# Substitutions in a helical minibinder against the major MR/P fimbria protein

The starting design is an 88-residue minibinder that lays two helices across the strands and loops of the major MR/P fimbria protein of Proteus mirabilis. All structures and binding outcomes here are computed predictions, not experimental measurements.

Target sequence: ADQGHGTVKFVGSIIDAPCSITPDTENQTVPLGQISTAALKDGGRSNSRDFKISLENCTTETYKTVQTTFTGSEATEVLEGSLGIEGIAKNAAVVITDAGGKQIKLGTPSAAQNLRDGNNDLNFAAYLQGSASEAAVPGDFTAIATFALTYQ

Starting design: SALEEYYALLERMLAGFKRNFNRWIANSNALIAEIEEQLKDEGLSKKDRKTLQKWLANQKSQKAIGKRQGAEMMQMYRDKMAAVRAAQ

Folding the sequences together gives this model.
Amino acid sequence: ADQGHGTVKFVGSIIDAPCSITPDTENQTVPLGQISTAALKDGGRSNSRDFKISLENCTTETYKTVQTTFTGSEATEVLEGSLGIEGIAKNAAVVITDAGGKQIKLGTPSAAQNLRDGNNDLNFAAYLQGSASEAAVPGDFTAIATFALTYQ
Amino acid sequence: SALEEYYALLERMLAGFKRNFNRWIANSNALIAEIEEQLKDEGLSKKDRKTLQKWLANQKSQKAIGKRQGAEMMQMYRDKMAAVRAAQ
């Protein structure tokens, strides 16, 4: 009788960088929740939701700082540098911020963060921004950004 | 129609992505140029020159990776647009 057999598949990549990126923050989904149109009225915004990019096994011999740049479809009509949404919802955009709540515009690097040997967390937040000129249209949405790290 | 509205949304999103991506490329080019300019300083120590050379190599590598990611994102929008046309 068969007493059990199976396979375990291991996937990953080796990169030429001073830090590793944890798998769960390399590709992640950040739920923004259910956001009322009242919160978005007249250019209002939702509450922020924290997210991070976790770096591990960092070495700081050659590289002392890191900056993060987010890239995505810009929704300038809602707010300069914001991230456009796809779906049934309309007239809103995602705003990505640093830990202090300052917007990080798409395509523009964040402020540099000092690296420590070992583990480093890059802390961000995101929220939904309503249009000042058009009422938000209810519905589901998604928004996608990619990020790139610049070490110096 | 709903399909026409979705196609128009995708067109705007592709255009918005291209603007943002071009800005990212420009910023990457500017950083590379700054490091290249610093490397012209004949007064650099051997250690500082080696560090700048590593930074330059890393920035060029990150630019190449970012360009591939950007091409993939643009293709995603184009694929979705093609799918909408096929459904019409």

Binder helix 1 runs from target K90 and E86, past the T71–E74 segment, to A148 and Q152. Helix 2 returns from target T62 and Y63, past T146, to E86. Each design is built from and compared with the reference, the best design so far, initially the starting design.

## Design 1: N27F+K54A+S61Q

Binder N27 hydrogen-bonds to the target G107 backbone, K54 contacts target T62 and Y63, and S61 has no steady partner. The substitutions are predicted to boost binding greatly, and this design becomes the reference.

F27 rests against target P109 and T150, A54 keeps a backbone hydrogen bond to target Y63, and Q61 grazes target D16. Burying a ring against proline and threonine plausibly helps, though no substitution is tested alone.

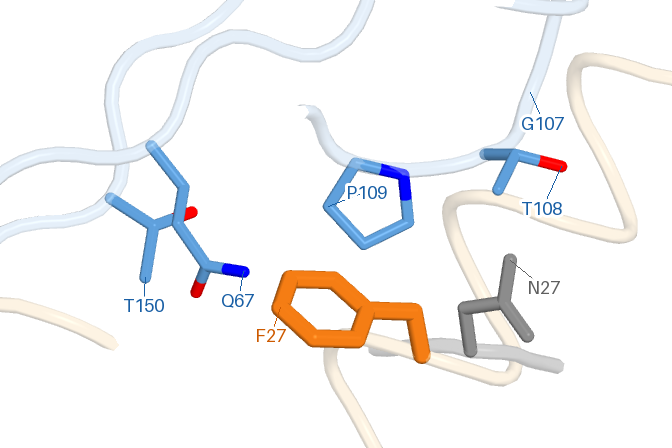
N27F near target P109 and T150, with the old side chain gray, the new one orange and target residues blue. Each close-up shows one of several predicted models, with close polar atoms joined by dashes; only those that persist from model to model count as bonds in the text.

## Design 2: F27N+Q59A+Q62M

Binder F27 covers target P109 and T150, while Q59 and Q62 brush target T150 and L149, respectively. The modelled interface deteriorates sharply, so the reference stays. The binder can no longer be placed reliably; losing the ring may contribute, but contacts cannot confirm it.

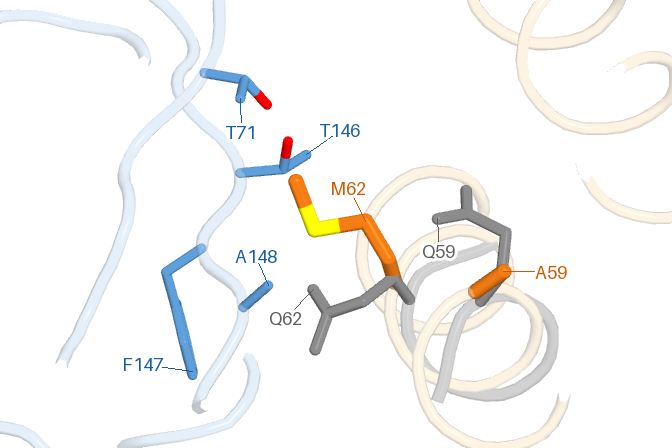
Q62M and Q59A near target T146, F147 and A148, with the old binder superimposed on the new pose.

## Design 3: I35Y

I35, on binder helix 1, makes no lasting target contact. Tyrosine here is predicted to strengthen binding and is carried forward.

Y35 packs against and hydrogen-bonds to target Q152, which binder L31 relinquishes. The longer, hydroxyl-tipped side chain probably reaches a polar partner that isoleucine cannot.

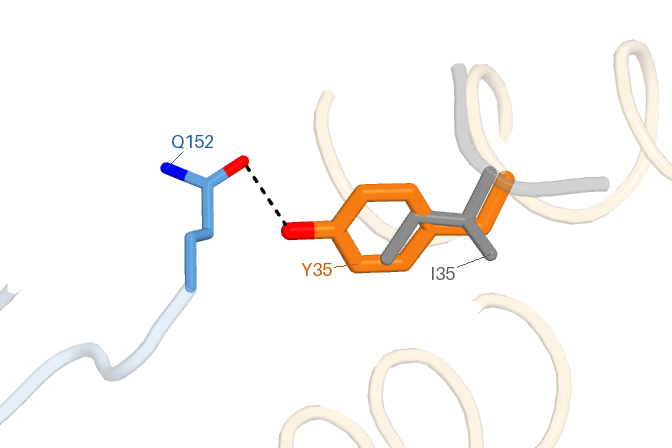
I35Y beside target Q152.

## Design 4: E5D+R19N+R23H

Binder E5 skims target K90, and R19 skims target E74 and T76. Binder R23 forms a salt bridge with target E74 and contacts L106 and G107. The combination is predicted to be neutral and is not kept.

D5 has no steady partner, N19 remains marginal, and H23 retains only target G107. New packing by binder F21 and Q69 may offset the losses.

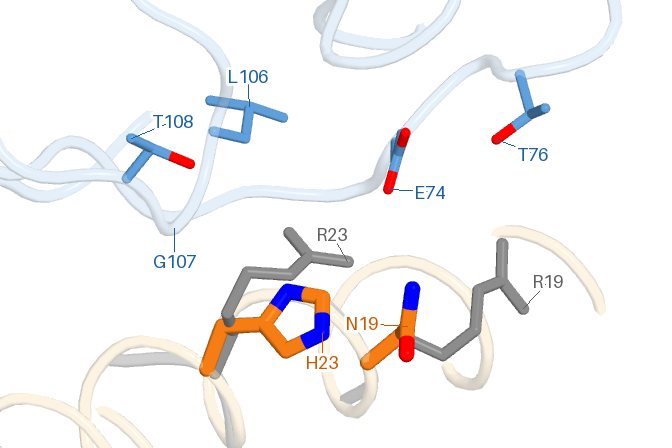
R23H and R19N near target E74, T76 and G107.

## Design 5: L31T+N58W+M73Y

Binder L31 lightly touches target T150 and Q152, N58 contacts target Y63 and the D16 backbone, and M73 lies against target T146. These substitutions are predicted to destabilize the complex severely and are discarded. No dependable binding arrangement emerges. Two bulky rings might crowd the face of helix 2, but the cause is unresolved.

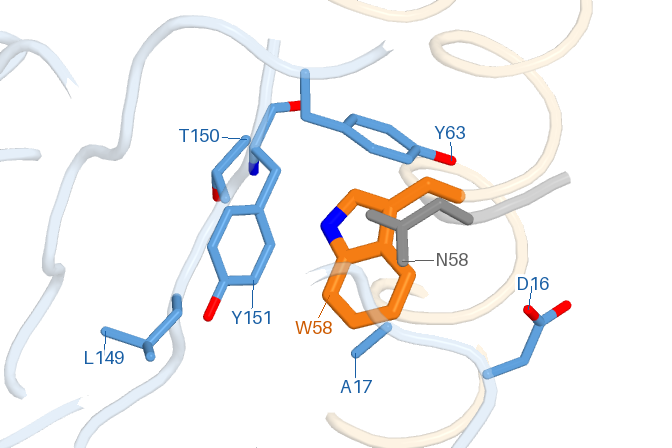
N58W near target D16, Y63 and Y151.

## Design 6: R23Y

Binder R23 pairs with target E74, hydrogen-bonds to the L106 backbone and leans on G107. Predicted binding is essentially unchanged with tyrosine, and the reference stands.

Y23 keeps only the G107 contact, while binder R19 takes over the salt bridge to target E74. A neighbour one helical turn away thus seems able to supply the charge.

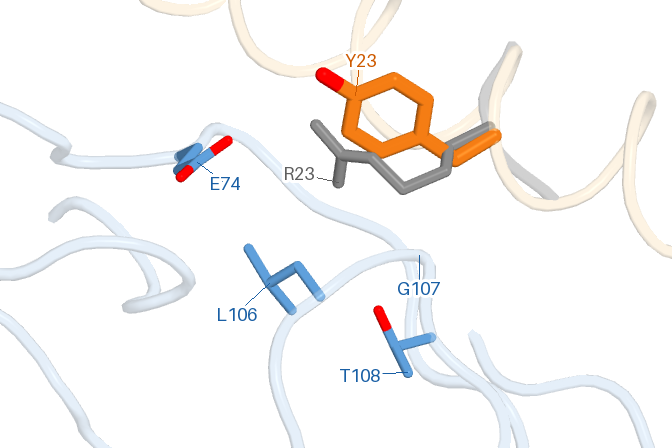
R23Y near target E74, L106 and G107.

## Design 7: G16T+R23H+N58M

Binder G16 sits just against target G72–E74, R23 engages target E74, L106 and G107, and N58 meets target D16 and Y63. Together the changes are predicted to diminish binding greatly, and none is retained.

The binder's placement is too uncertain to read contacts. Since design 4 tolerates H23, suspicion falls on the branched threonine or the loss of the N58 amide.

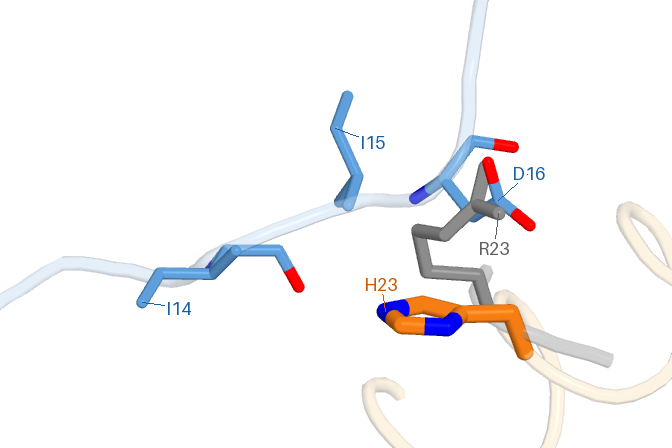
R23H near target I14, I15 and D16, with the old binder overlaid on the new pose.

## Design 8: F17N+R19K

Binder F17 lies on target T71 and G72, and R19 grazes target E74 and T76. The pair is predicted to be strongly deleterious, leaving the reference in place.

N17 touches only target G72. Although K19 engages target E74, T76 and E80, binder Y6 loses target E86 and binder M73 loses target T146. These distant losses suggest that the whole binder shifts.

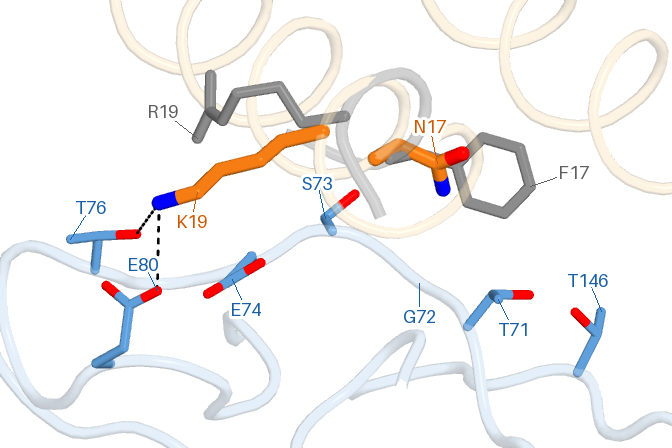
F17N and R19K near target T71, G72, E74 and E80.

## Design 9: W24Y+F27N+W55R

Binder W24 covers target T69 and A148, F27 covers target P109 and T150, and W55 contacts target T62, Y63 and Q152. Replacing all three is predicted to weaken binding, so the design is dropped.

Y24 and R55 keep their predecessors' partners, whereas N27 trades packing for a hydrogen bond to the target G107 backbone. Consistent with designs 1 and 2, losing F27 is the likeliest cause.

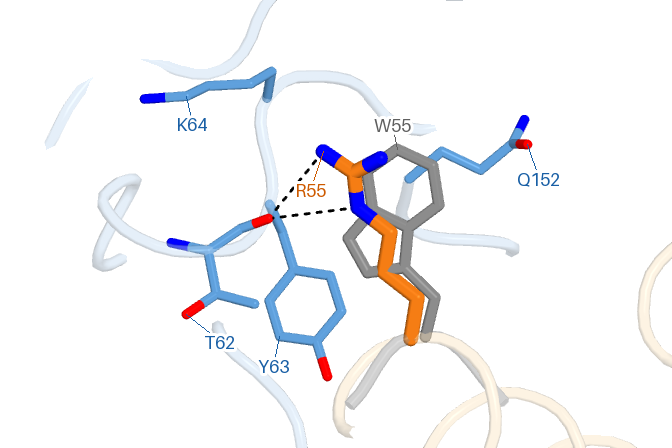
W55R near target T62, Y63 and Q152.

## Design 10: N20S+Q62T

Binder N20 sits against target T71 and L106 and hydrogen-bonds to the G72 backbone; binder Q62 brushes target L149. The modelled interface improves, making this the reference.

S20 keeps those contacts and adds target E74, while binder T62 stays peripheral. Binder G16 and R19 gain hydrogen bonds to the target E74 backbone. The smaller serine may let helix 1 settle closer to this loop, although its effect is not isolated.

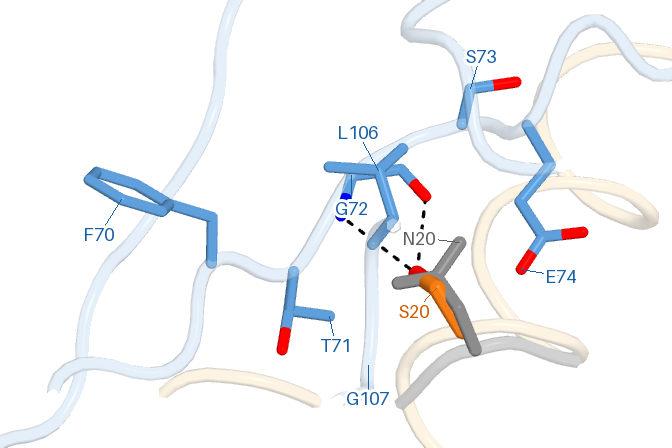
N20S near target T71, G72, E74 and L106.

## Design 11: R19H+Q59I

Binder R19 now holds target E74 by a salt bridge and a hydrogen bond, while Q59 scarcely reaches target T150. The modelled interface is about as good after the swap, which is not adopted. H19 hydrogen-bonds to and packs against E74, perhaps compensating for the salt bridge, and I59 remains marginal.

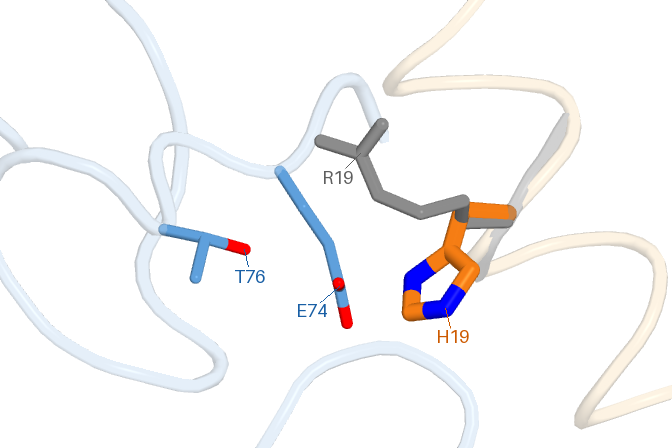
R19H beside target E74 and T76.

## Design 12: M13S

Binder M13 packs against target S73 and E86, with a backbone hydrogen bond to S73. Serine is predicted to destabilize the complex, so methionine stays.

S13 preserves only the hydrogen bond, and binder F17 and S20 lose some packing on the same loop. Methionine's long, nonpolar side chain probably fills space that serine leaves empty.

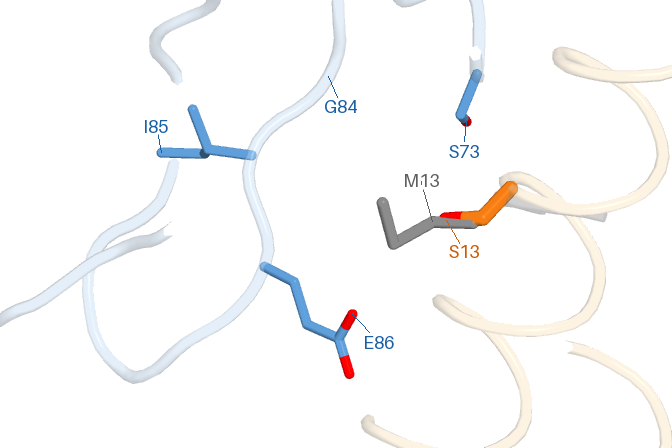
M13S near target S73 and E86.

## Design 13: G16Y+F17N+T51E

Binder G16 shares a backbone hydrogen bond with target E74, F17 spans target T71–S73, and T51 grazes target T62. This set is predicted to diminish binding and is not carried forward.

Y16 rests on target S73 and E74, N17 lacks the target T71 contact, and E51 stays peripheral. As in design 8, binder M73 loses target T146, making the shared F17N a plausible cause.

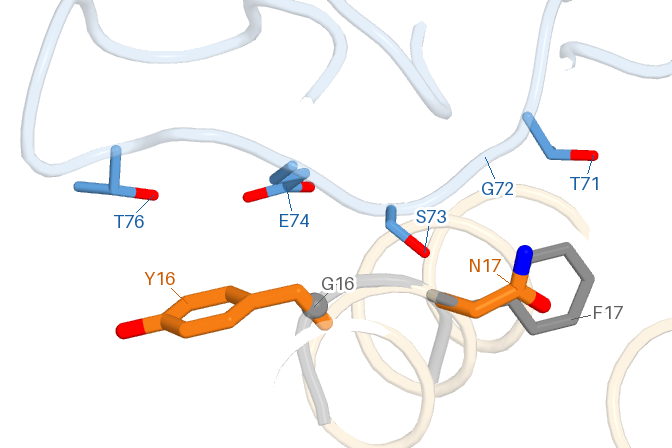
F17N and G16Y along target T71–E74.

## Design 14: G16R+W55K

Binder G16 bonds to the target E74 backbone, and W55 meets target T62, Y63 and Q152. Little changes in predicted binding, and the reference holds.

R16 lies along target S73 and E74 and forms a salt bridge with E77, while K55 touches target T62 and Y63. Gains and losses may cancel, and position 16 evidently has room for a long, flexible side chain.

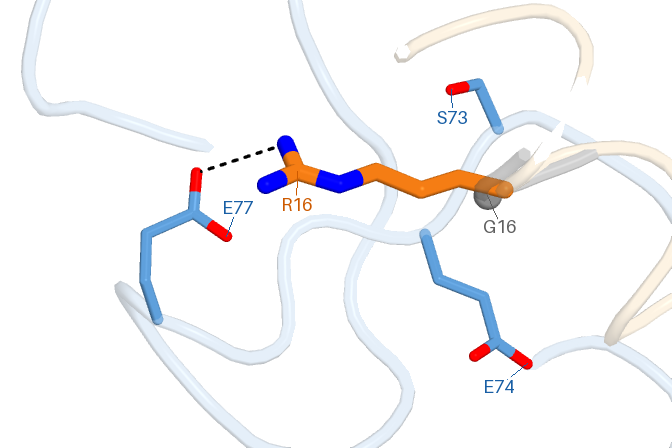
G16R near target S73, E74 and E77.

## Design 15: F17S+S20T+Y77H

Binder F17 covers target T71–S73, S20 contacts target T71, G72, E74 and L106, and Y77 skims target S73. The substitutions are predicted to be neutral and are set aside.

S17 and H77 make only glancing contact, and T20 keeps the hydrogen bond to target G72. Binder W24 now reaches target T71, possibly compensating. Ring loss alone therefore cannot explain the F17N designs.

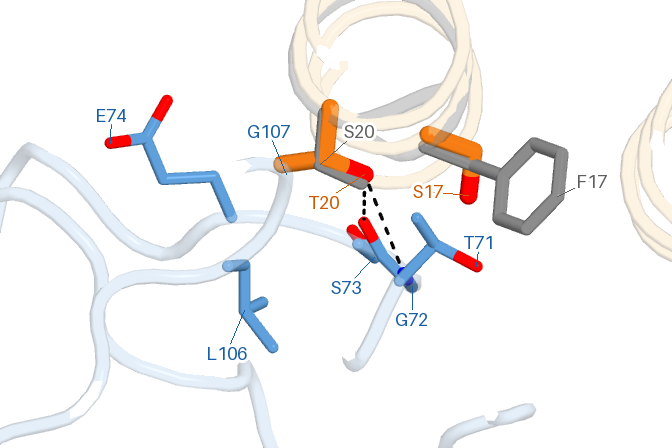
S20T and F17S near target T71–E74 and L106.

## Design 16: F21H+W24Y

Binder F21 leans on target T71, and W24 on target T69 and A148. The modelled interface neither improves nor deteriorates appreciably, so the reference remains. H21 largely lets go of T71, but Y24 keeps both partners, suggesting that a smaller ring covers this strand surface adequately.

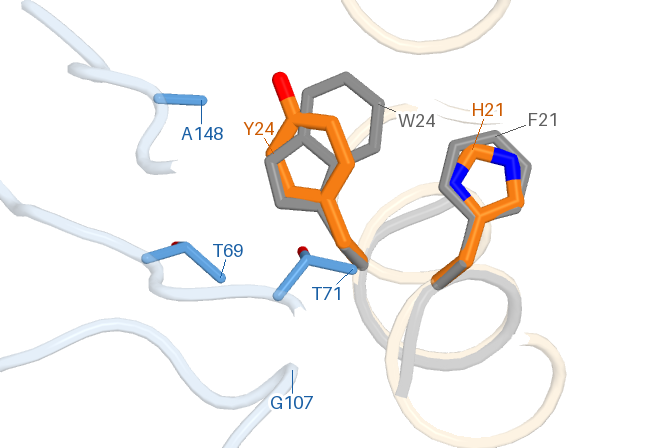
W24Y and F21H near target T69, T71 and A148.

## Design 17: R19S

Binder R19 engages both the carboxylate and the backbone of target E74. Serine is predicted to leave binding much the same and is not kept. S19 still hydrogen-bonds to E74, so this salt bridge appears dispensable, perhaps because binder R23 also pairs with E74.

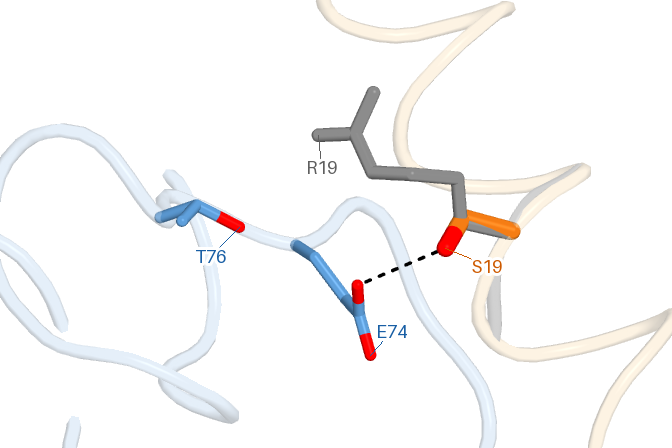
R19S beside target E74 and T76.

## The best design

Design 10 ranks best overall. It carries N27F+K54A+S61Q, I35Y and N20S+Q62T, and is predicted to bind far more strongly than the start, with a confidently modelled interface.

Final sequence: SALEEYYALLERMLAGFKRSFNRWIAFSNALIAEYEEQLKDEGLSKKDRKTLQAWLANQKQTKAIGKRQGAEMMQMYRDKMAAVRAAQ

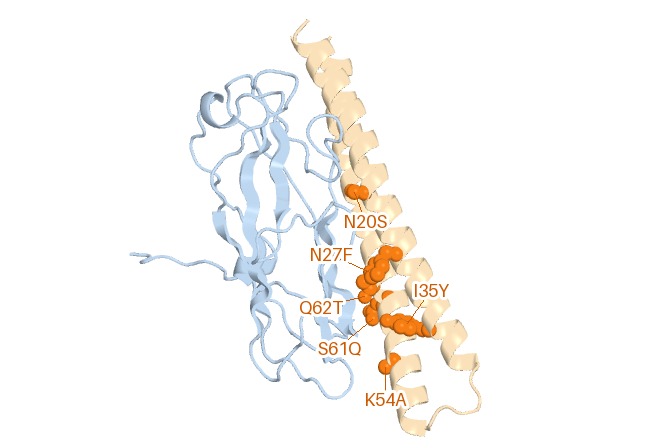
The final complex, with the target pale blue, the binder pale orange and side chains that differ from the start as orange spheres.

## What this target wants from a binder

On binder helix 1, the predictions favor methionine at 13 against target S73 and E86, and tyrosine at 35 reaching target Q152; single substitutions support both. Combined substitutions point to phenylalanine at 27 over target P109 and T150, and a small hydroxyl side chain at 20 beside the target G72 backbone. Either tryptophan or tyrosine serves at 24.

Binder positions 19 and 23, near target E74, tolerate several side chains. On helix 2, binder W55 and N58 sit against target Y63 and binder M73 against target T146, though their separate contributions are untested.

The predictions disfavor serine at binder position 13 and asparagine at 17 or 27. Combinations that replace binder N58, alongside G16T or M73Y, also fare poorly, although no single substitution can be blamed.